Q: What surface does this binder cover on its target, the bacterial regulatory protein MerR?

The target sequence is: MPTQKSDLIPIGEVANQLGITTRTIRYYEEIGLMGCPERLSGNTRMYGRPDILRLKFILKLKELGITLKEMQELAENFDVHNQDFATITPKLLDILDSHINKVDEKIAKLSSLRKEVVEYRARIVDILKGKTQPIQ

The starting minibinder, 87 residues long, is: MSEEERRDAEYLLILGFFLGQVGFDRVKREIEERGHPHLSPEEREERRELFLEASDEQVRQMRKYFGEEIAEEVKEVFEDMHRFLYN

Predicted structure:
Amino acid sequence: MPTQKSDLIPIGEVANQLGITTRTIRYYEEIGLMGCPERLSGNTRMYGRPDILRLKFILKLKELGITLKEMQELAENFDVHNQDFATITPKLLDILDSHINKVDEKIAKLSSLRKEVVEYRARIVDILKGKTQPIQ
Amino acid sequence: MSEEERRDAEYLLILGFFLGQVGFDRVKREIEERGHPHLSPEEREERRELFLEASDEQVRQMRKYFGEEIAEEVKEVFEDMHRFLYN
């Protein structure tokens, strides 16, 4: 801990600065994505700069599509003594494959919708040309 | 470097640092409950050197992509981890 700072701030101020709720921060603690905070008189949770940076990183990872459960899964086997990302590569690839599959599902749905619109347009064109064929 | 390549590097740095913090919290709890693992002096030194080498590289990358202020905060976190693990 640096000797020159005592810049801990309470959970309410942290939540306000980050645009999230105190319940969200407490939840991250409950599921192990945040560590146990320091407590001051009155038992108030206090957060330093490293805690705030960690929260910003959780929020950034969520923005990029990583779920909280996926964050937990990636962390389960991380070797603290070896800060090398190669050890998590297989699991990260599984997560990315899952996201690709979800995107492929959305593309399939949009492709089906496109086909429906094209077919409907063709039927409307036939009606406007005076064709007597019933719409099927 | 393309914008996409820069973004990918930033993402991996954020992920790796975050995973290191979560992993350390777990190891810290284990040590507090059961004490430090029994390691030979050679094994302890090997782990210590690996940690320092990897964390120094991560601090350098954090400085490159996120600037001096974030790099110093990250460095302080690694120094605290190192002190807890290898003292």

A: It covers a hydrophobic patch that includes the target's Phe57, Leu61, Leu64 and Leu74, along with Arg49, Arg54 and a loop bearing Phe78, Val80, His81 and Gln83. The binder's first helix lies across the patch, while its second and third helices reach the loop. All structures and outcomes here come from computation, and none is measured in an experiment.

Q: Would G20A be a step backward for this binder?

A: No, it is predicted to be a large step forward. In the first helix, Gly20 only grazes the target's Phe78 and Gln83, and alanine adds a light touch on Val80. Nearby contacts rearrange, with the binder's Phe51 moving from Gln83 to Val80. Alanine may steady the helix and fill a small gap. This variant becomes the incumbent, the design that further mutations build on and are compared with.

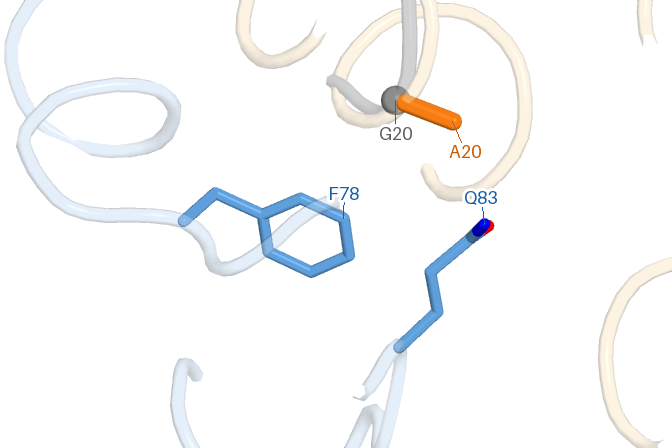
G20A near the target's Phe78 and Gln83, with the old side chain in gray, the new one in orange and target residues in blue. Here and below, any dashes link polar atoms that lie close in one sampled model; a bond that most other predictions lack is treated as absent in the text.

Q: Is I14M a gain-of-affinity substitution?

A: No, it reduces predicted affinity. Ile14, in the first helix, rests against the target's Phe57, Lys60 and Leu61, and methionine loses Leu61. The branched side chain probably fits better than the longer, more flexible one.

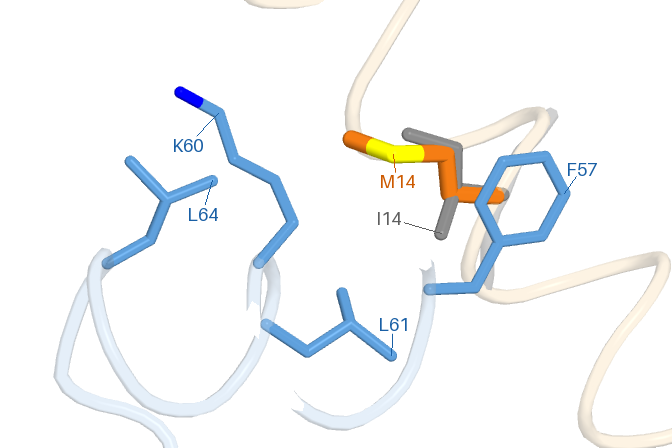
I14M with the target's Phe57, Lys60, Leu61 and Leu64.

Q: Verdict on Q21M?

A: Neutral, by prediction. Either side chain at this first-helix position lies against the target's Arg54. The binder's Glu69 and Glu73 lose their salt bridges to the target's Arg49 without evident cost. The incumbent keeps glutamine.

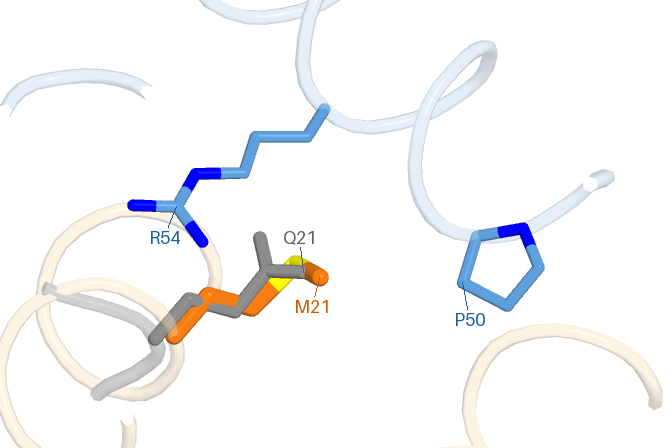
Q21M beside the target's Pro50 and Arg54.

Q: What verdict would you give L50K for binding the target?

A: Neutral; computed binding is flat. Leu50, in the second helix, leans on the target's Asn82, whereas lysine only brushes His81 and Asn82. That contact seems to contribute little, and the mutation is not kept.

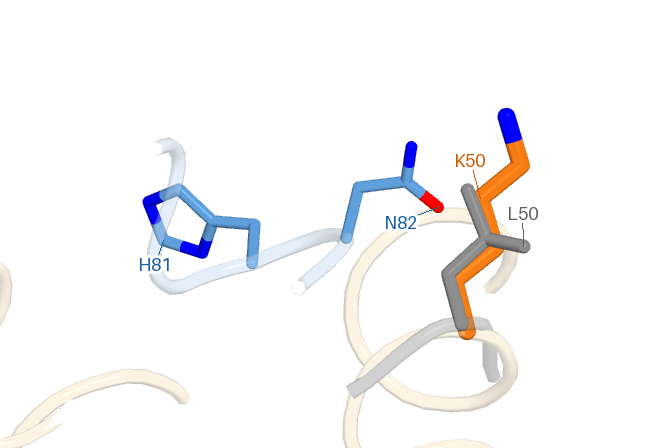
L50K near the target's His81 and Asn82.

Q: Does R47Y compromise recognition of the target?

A: Yes, modelled recognition is badly compromised. From the second helix, Arg47 both lies against the target's His81 and hydrogen-bonds to it. Tyrosine hardly reaches that histidine, suggesting that its rigid ring cannot reproduce arginine's geometry.

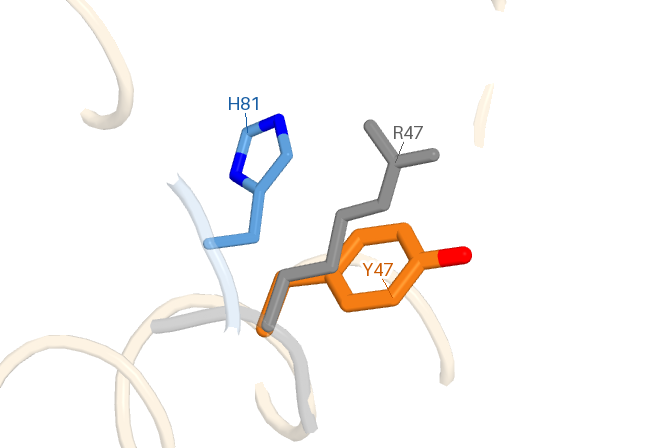
R47Y beside the target's His81.

Q: What does Y86Q do to the binder's affinity for the target?

A: It is predicted to lower it. Tyr86, in the third helix, gives the target's His81 another hydrogen bond and a ring to rest against. Glutamine can form hydrogen bonds in principle, but makes no lasting target contact here.

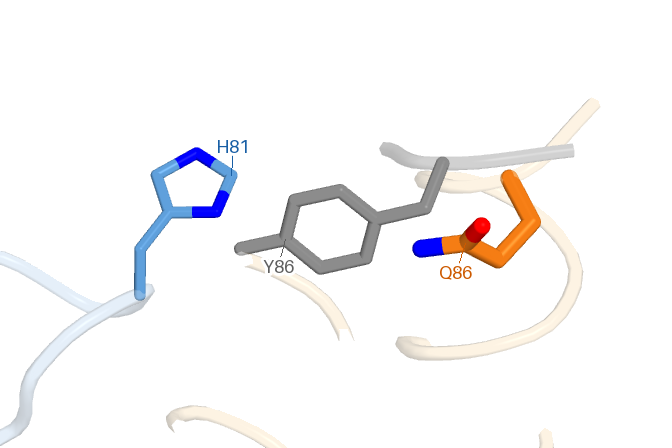
Y86Q with the target's His81.

Q: Would I14E be a step backward?

A: Yes, predicted binding worsens sharply. Glutamate keeps the contact with the target's Phe57 and forms a salt bridge to Lys60, but gives up Leu61. The binder's Leu15 and Phe18 also lose hydrophobic contacts. The salt bridge apparently cannot repay the cost of putting a charge in this oily patch.

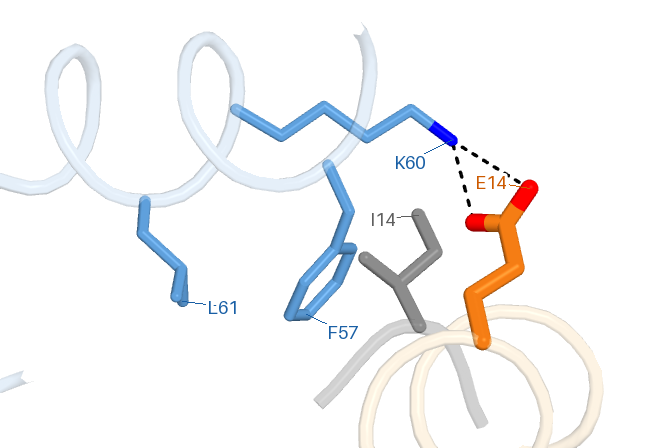
I14E among the target's Phe57, Lys60 and Leu61.

Q: Is Y86F a gain-of-affinity substitution?

A: No, computed affinity falls. The ring still meets the target's His81, but without the hydroxyl its hydrogen bond is gone. The binder's Arg47 also loses its bond to His81, and its Leu12 and Leu15 part from the target's Phe85. Together with Y86Q, this suggests the position needs both ring and hydroxyl.

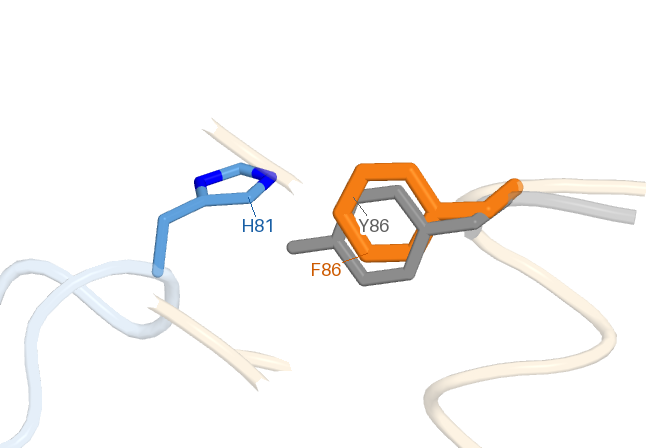
Y86F next to the target's His81.

Q: Verdict on Y11D?

A: Detrimental, in the prediction. Tyr11, in the first helix, covers the target's Leu61 and Leu64, while aspartate reaches only Leu64. A short, charged side chain is probably a poor partner for these leucines.

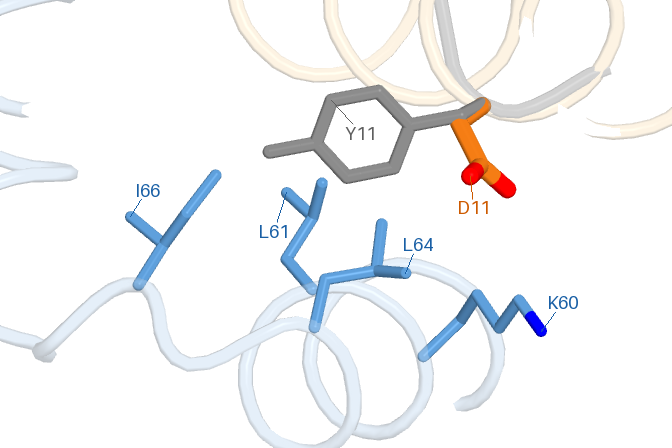
Y11D with the target's Lys60, Leu61, Leu64 and Ile66.

Q: What verdict would you give F24D for binding the target?

A: Strongly unfavourable; predicted binding goes far down. Phe24, in the first helix, only skims the target's Val80, so its direct contacts do not explain the drop. The variant cannot be placed reliably on the target. Aspartate might disturb the binder's own fold, but that is conjecture.

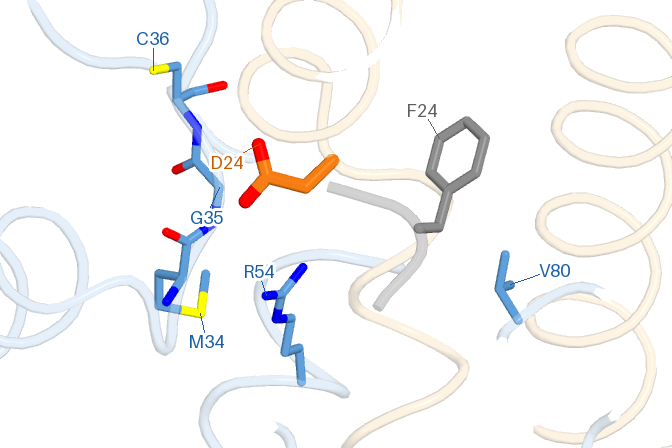
F24D laid onto the incumbent's pose, near the target's Met34, Gly35, Cys36, Arg54 and Val80.

Q: Does E73W compromise recognition of the target?

A: Yes, it is expected to. Glu73, in the third helix, forms a salt bridge with the target's Arg49. Tryptophan stays against Arg49 and adds Leu53, but cannot pair with the charge. Since Q21M loses the same bridge harmlessly, the bulky ring may be part of the problem.

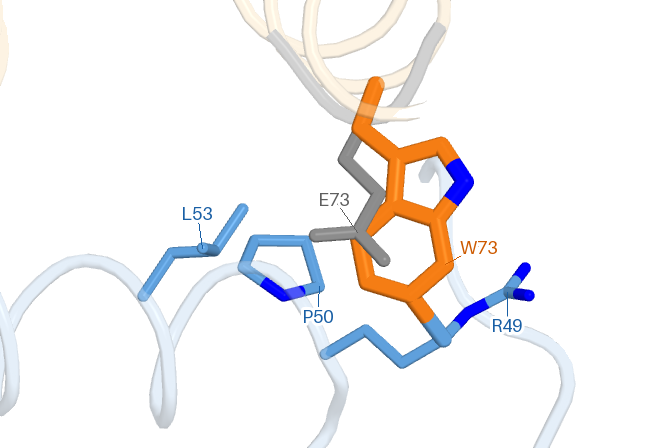
E73W near the target's Arg49, Pro50 and Leu53.

Q: What does E73F do to the binder's affinity?

A: It lowers predicted affinity greatly. Phenylalanine touches the target's Arg49, Pro50 and Leu53, but the salt bridge goes and the binder's Val77 loses its hold on Pro50. Both aromatic replacements touch more of the target yet fare worse, perhaps because they crowd this spot.

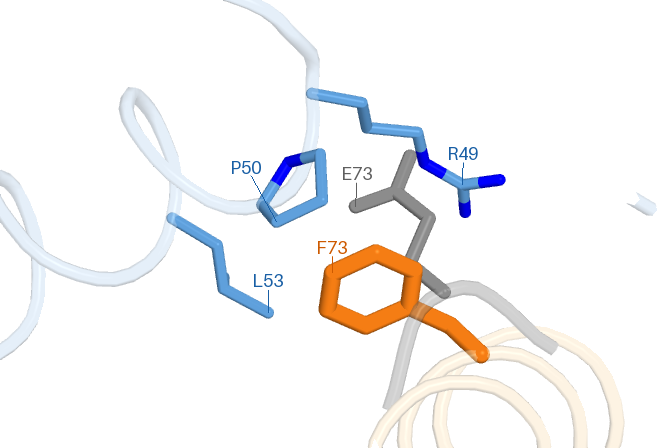
E73F with the target's Arg49, Pro50 and Leu53.

Q: Would L15F be a step backward for this binder?

A: Yes, modelled binding is far worse. Leu15, in the first helix, nestles among the target's Leu61, Phe85 and Leu92. Phenylalanine retains these and adds Leu74, so the contacts alone do not account for the loss. The ring may be too large or the wrong shape for the pocket.

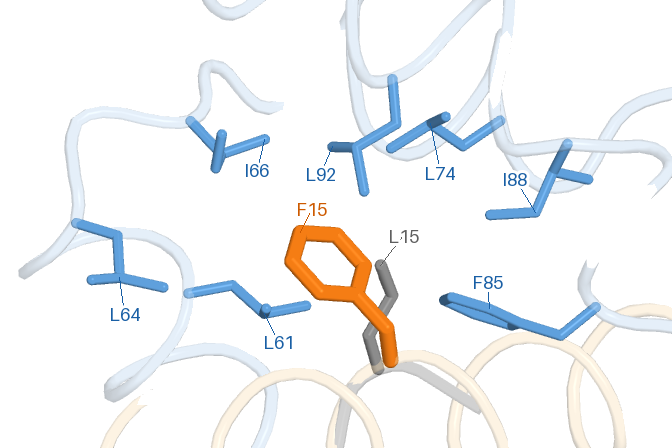
L15F among target residues including Leu61, Leu74, Phe85 and Leu92.

Q: Is Y11F a gain-of-affinity substitution?

A: Yes, predicted affinity improves. Phenylalanine keeps tyrosine's contacts with the target's Leu61 and Leu64 and also reaches Ile66. Removing the hydroxyl plausibly lets the ring settle into a nonpolar site, which fits the poor showing of aspartate here. This variant, carrying G20A and Y11F, becomes the incumbent.

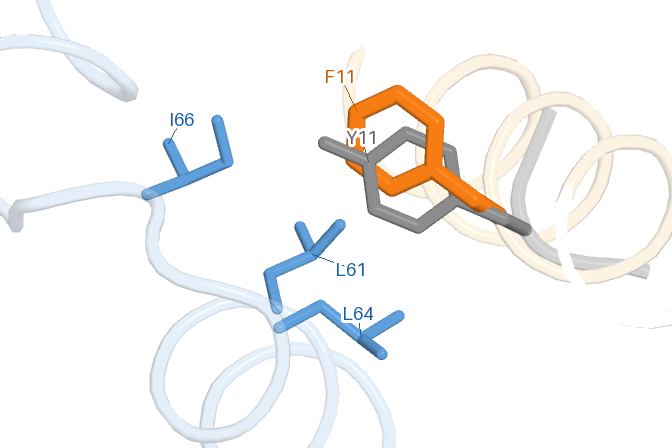
Y11F beside the target's Leu61, Leu64 and Ile66.

Q: Verdict on F78D?

A: Neutral, as computed. The binder's Phe78, in the third helix, has only a glancing contact with the target's Gln83, and aspartate finds no stable partner. Elsewhere, the binder's Phe51 and Gln58 lose hydrogen bonds to the target loop, while its Phe17 and Leu85 gain hydrophobic contacts. These shifts may cancel, and the incumbent stays.

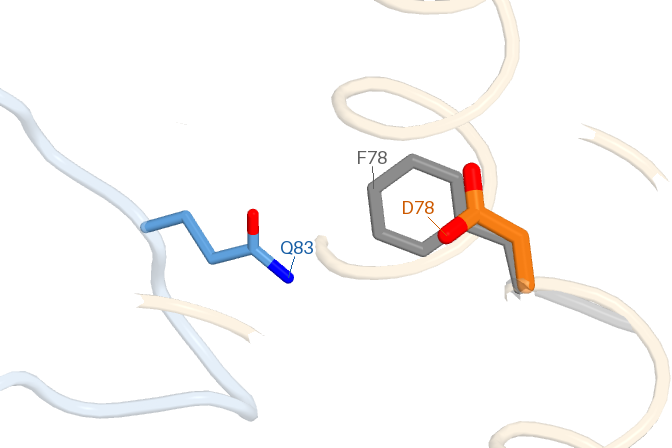
F78D near the target's Gln83.

Q: What verdict would you give F51T for binding the target?

A: Unfavourable; predicted binding goes down. Phe51, in the second helix, sits against the target's Val80 and shares a backbone hydrogen bond with His81. Threonine touches His81 but keeps neither interaction. The binder's Arg47 also loses its hydrogen bond, and its Leu50 and Ala54 lose their contacts, suggesting a looser fit along the whole loop.

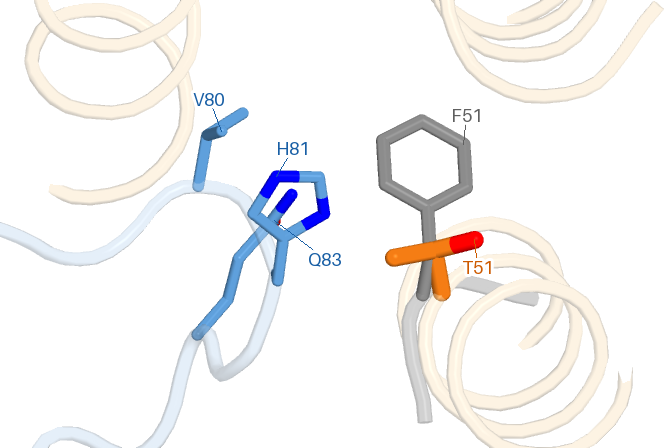
F51T with the target's Val80, His81 and Gln83.

Q: Does L12F compromise recognition of the target?

A: No, modelled recognition is essentially unaffected. Leu12, in the first helix, meets the target's Phe85, and phenylalanine extends to Leu92 as well. There seems to be room for a ring but no clear benefit, so leucine stays.

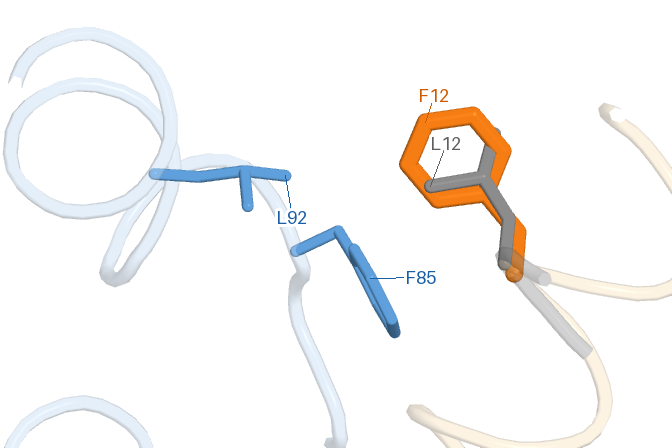
L12F beside the target's Phe85 and Leu92.

Q: What does Q21M do to affinity now that the incumbent carries Y11F?

A: Nothing meaningful; predicted affinity holds steady. Methionine again takes glutamine's place against the target's Arg54, and this time the binder's Phe17 picks up the target's Leu53. The mutation is not carried forward.

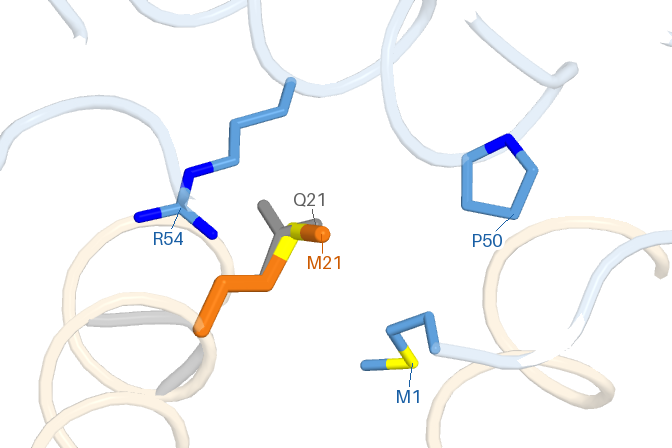
Q21M with the target's Met1, Pro50 and Arg54.

Q: Would I70F be a step backward?

A: Yes, computed binding worsens. Ile70, in the third helix, just brushes the target's Phe57. Phenylalanine presses against both Leu53 and Phe57, while the binder's Ile14 loses contact with the target's Lys60. The added bulk may nudge the first helix out of its preferred position.

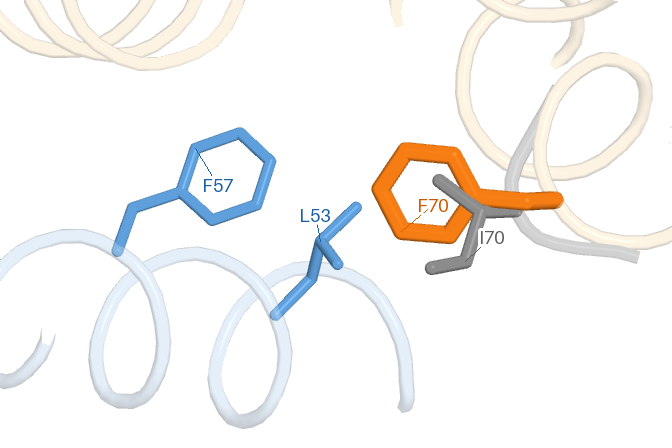
I70F near the target's Leu53 and Phe57.

Q: Which design comes out best overall?

A: The one carrying G20A and Y11F, which is predicted to bind far better than the starting design and has a confidently modelled interface.

Its sequence is: MSEEERRDAEFLLILGFFLAQVGFDRVKREIEERGHPHLSPEEREERRELFLEASDEQVRQMRKYFGEEIAEEVKEVFEDMHRFLYN

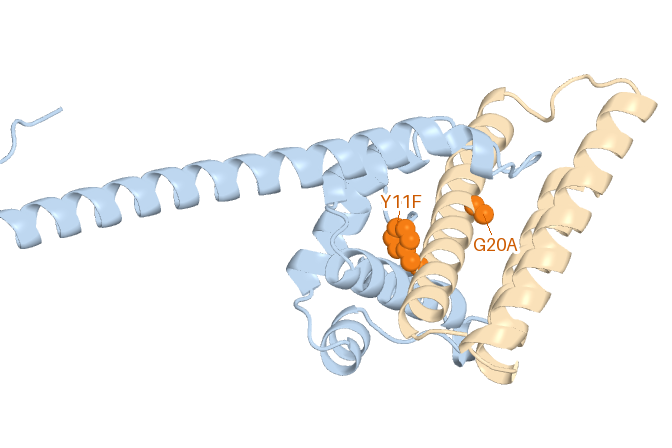
The final complex, with the target in pale blue, the binder in pale orange and the side chains of Ala20 and Phe11 as orange spheres.

Q: What does this target want from a binder?

A: The predictions favour a closely fitted hydrophobic face on the first helix, with the binder's Phe11, Ile14, Leu15, Phe18 and Leu19 over the target's nonpolar patch. Of the side chains tried, position 11 does best with a ring lacking the hydroxyl, 14 with branched isoleucine, 15 with leucine and 20 with alanine. Alongside them, the binder's Asp25 pairs with the target's Arg54, and the binder's Arg26 bonds to the target backbone, though no variant tests these two or positions 18 and 19.

Around the target's His81, the predictions favour specific hydrogen bonds from the binder's Arg47 and Tyr86, with its Phe51 against the neighbouring valine. They also favour keeping the binder's Phe24 and Glu73, while positions 12, 21, 50 and 78 tolerate the replacements tried.

They argue against acidic residues at binder positions 11, 14 and 24, methionine at 14, aromatic rings at 15, 70 and 73, and giving up the side-chain hydrogen bonds to the target's His81. Touching more of the target is not enough: both predicted gains come from adding or removing a single small group.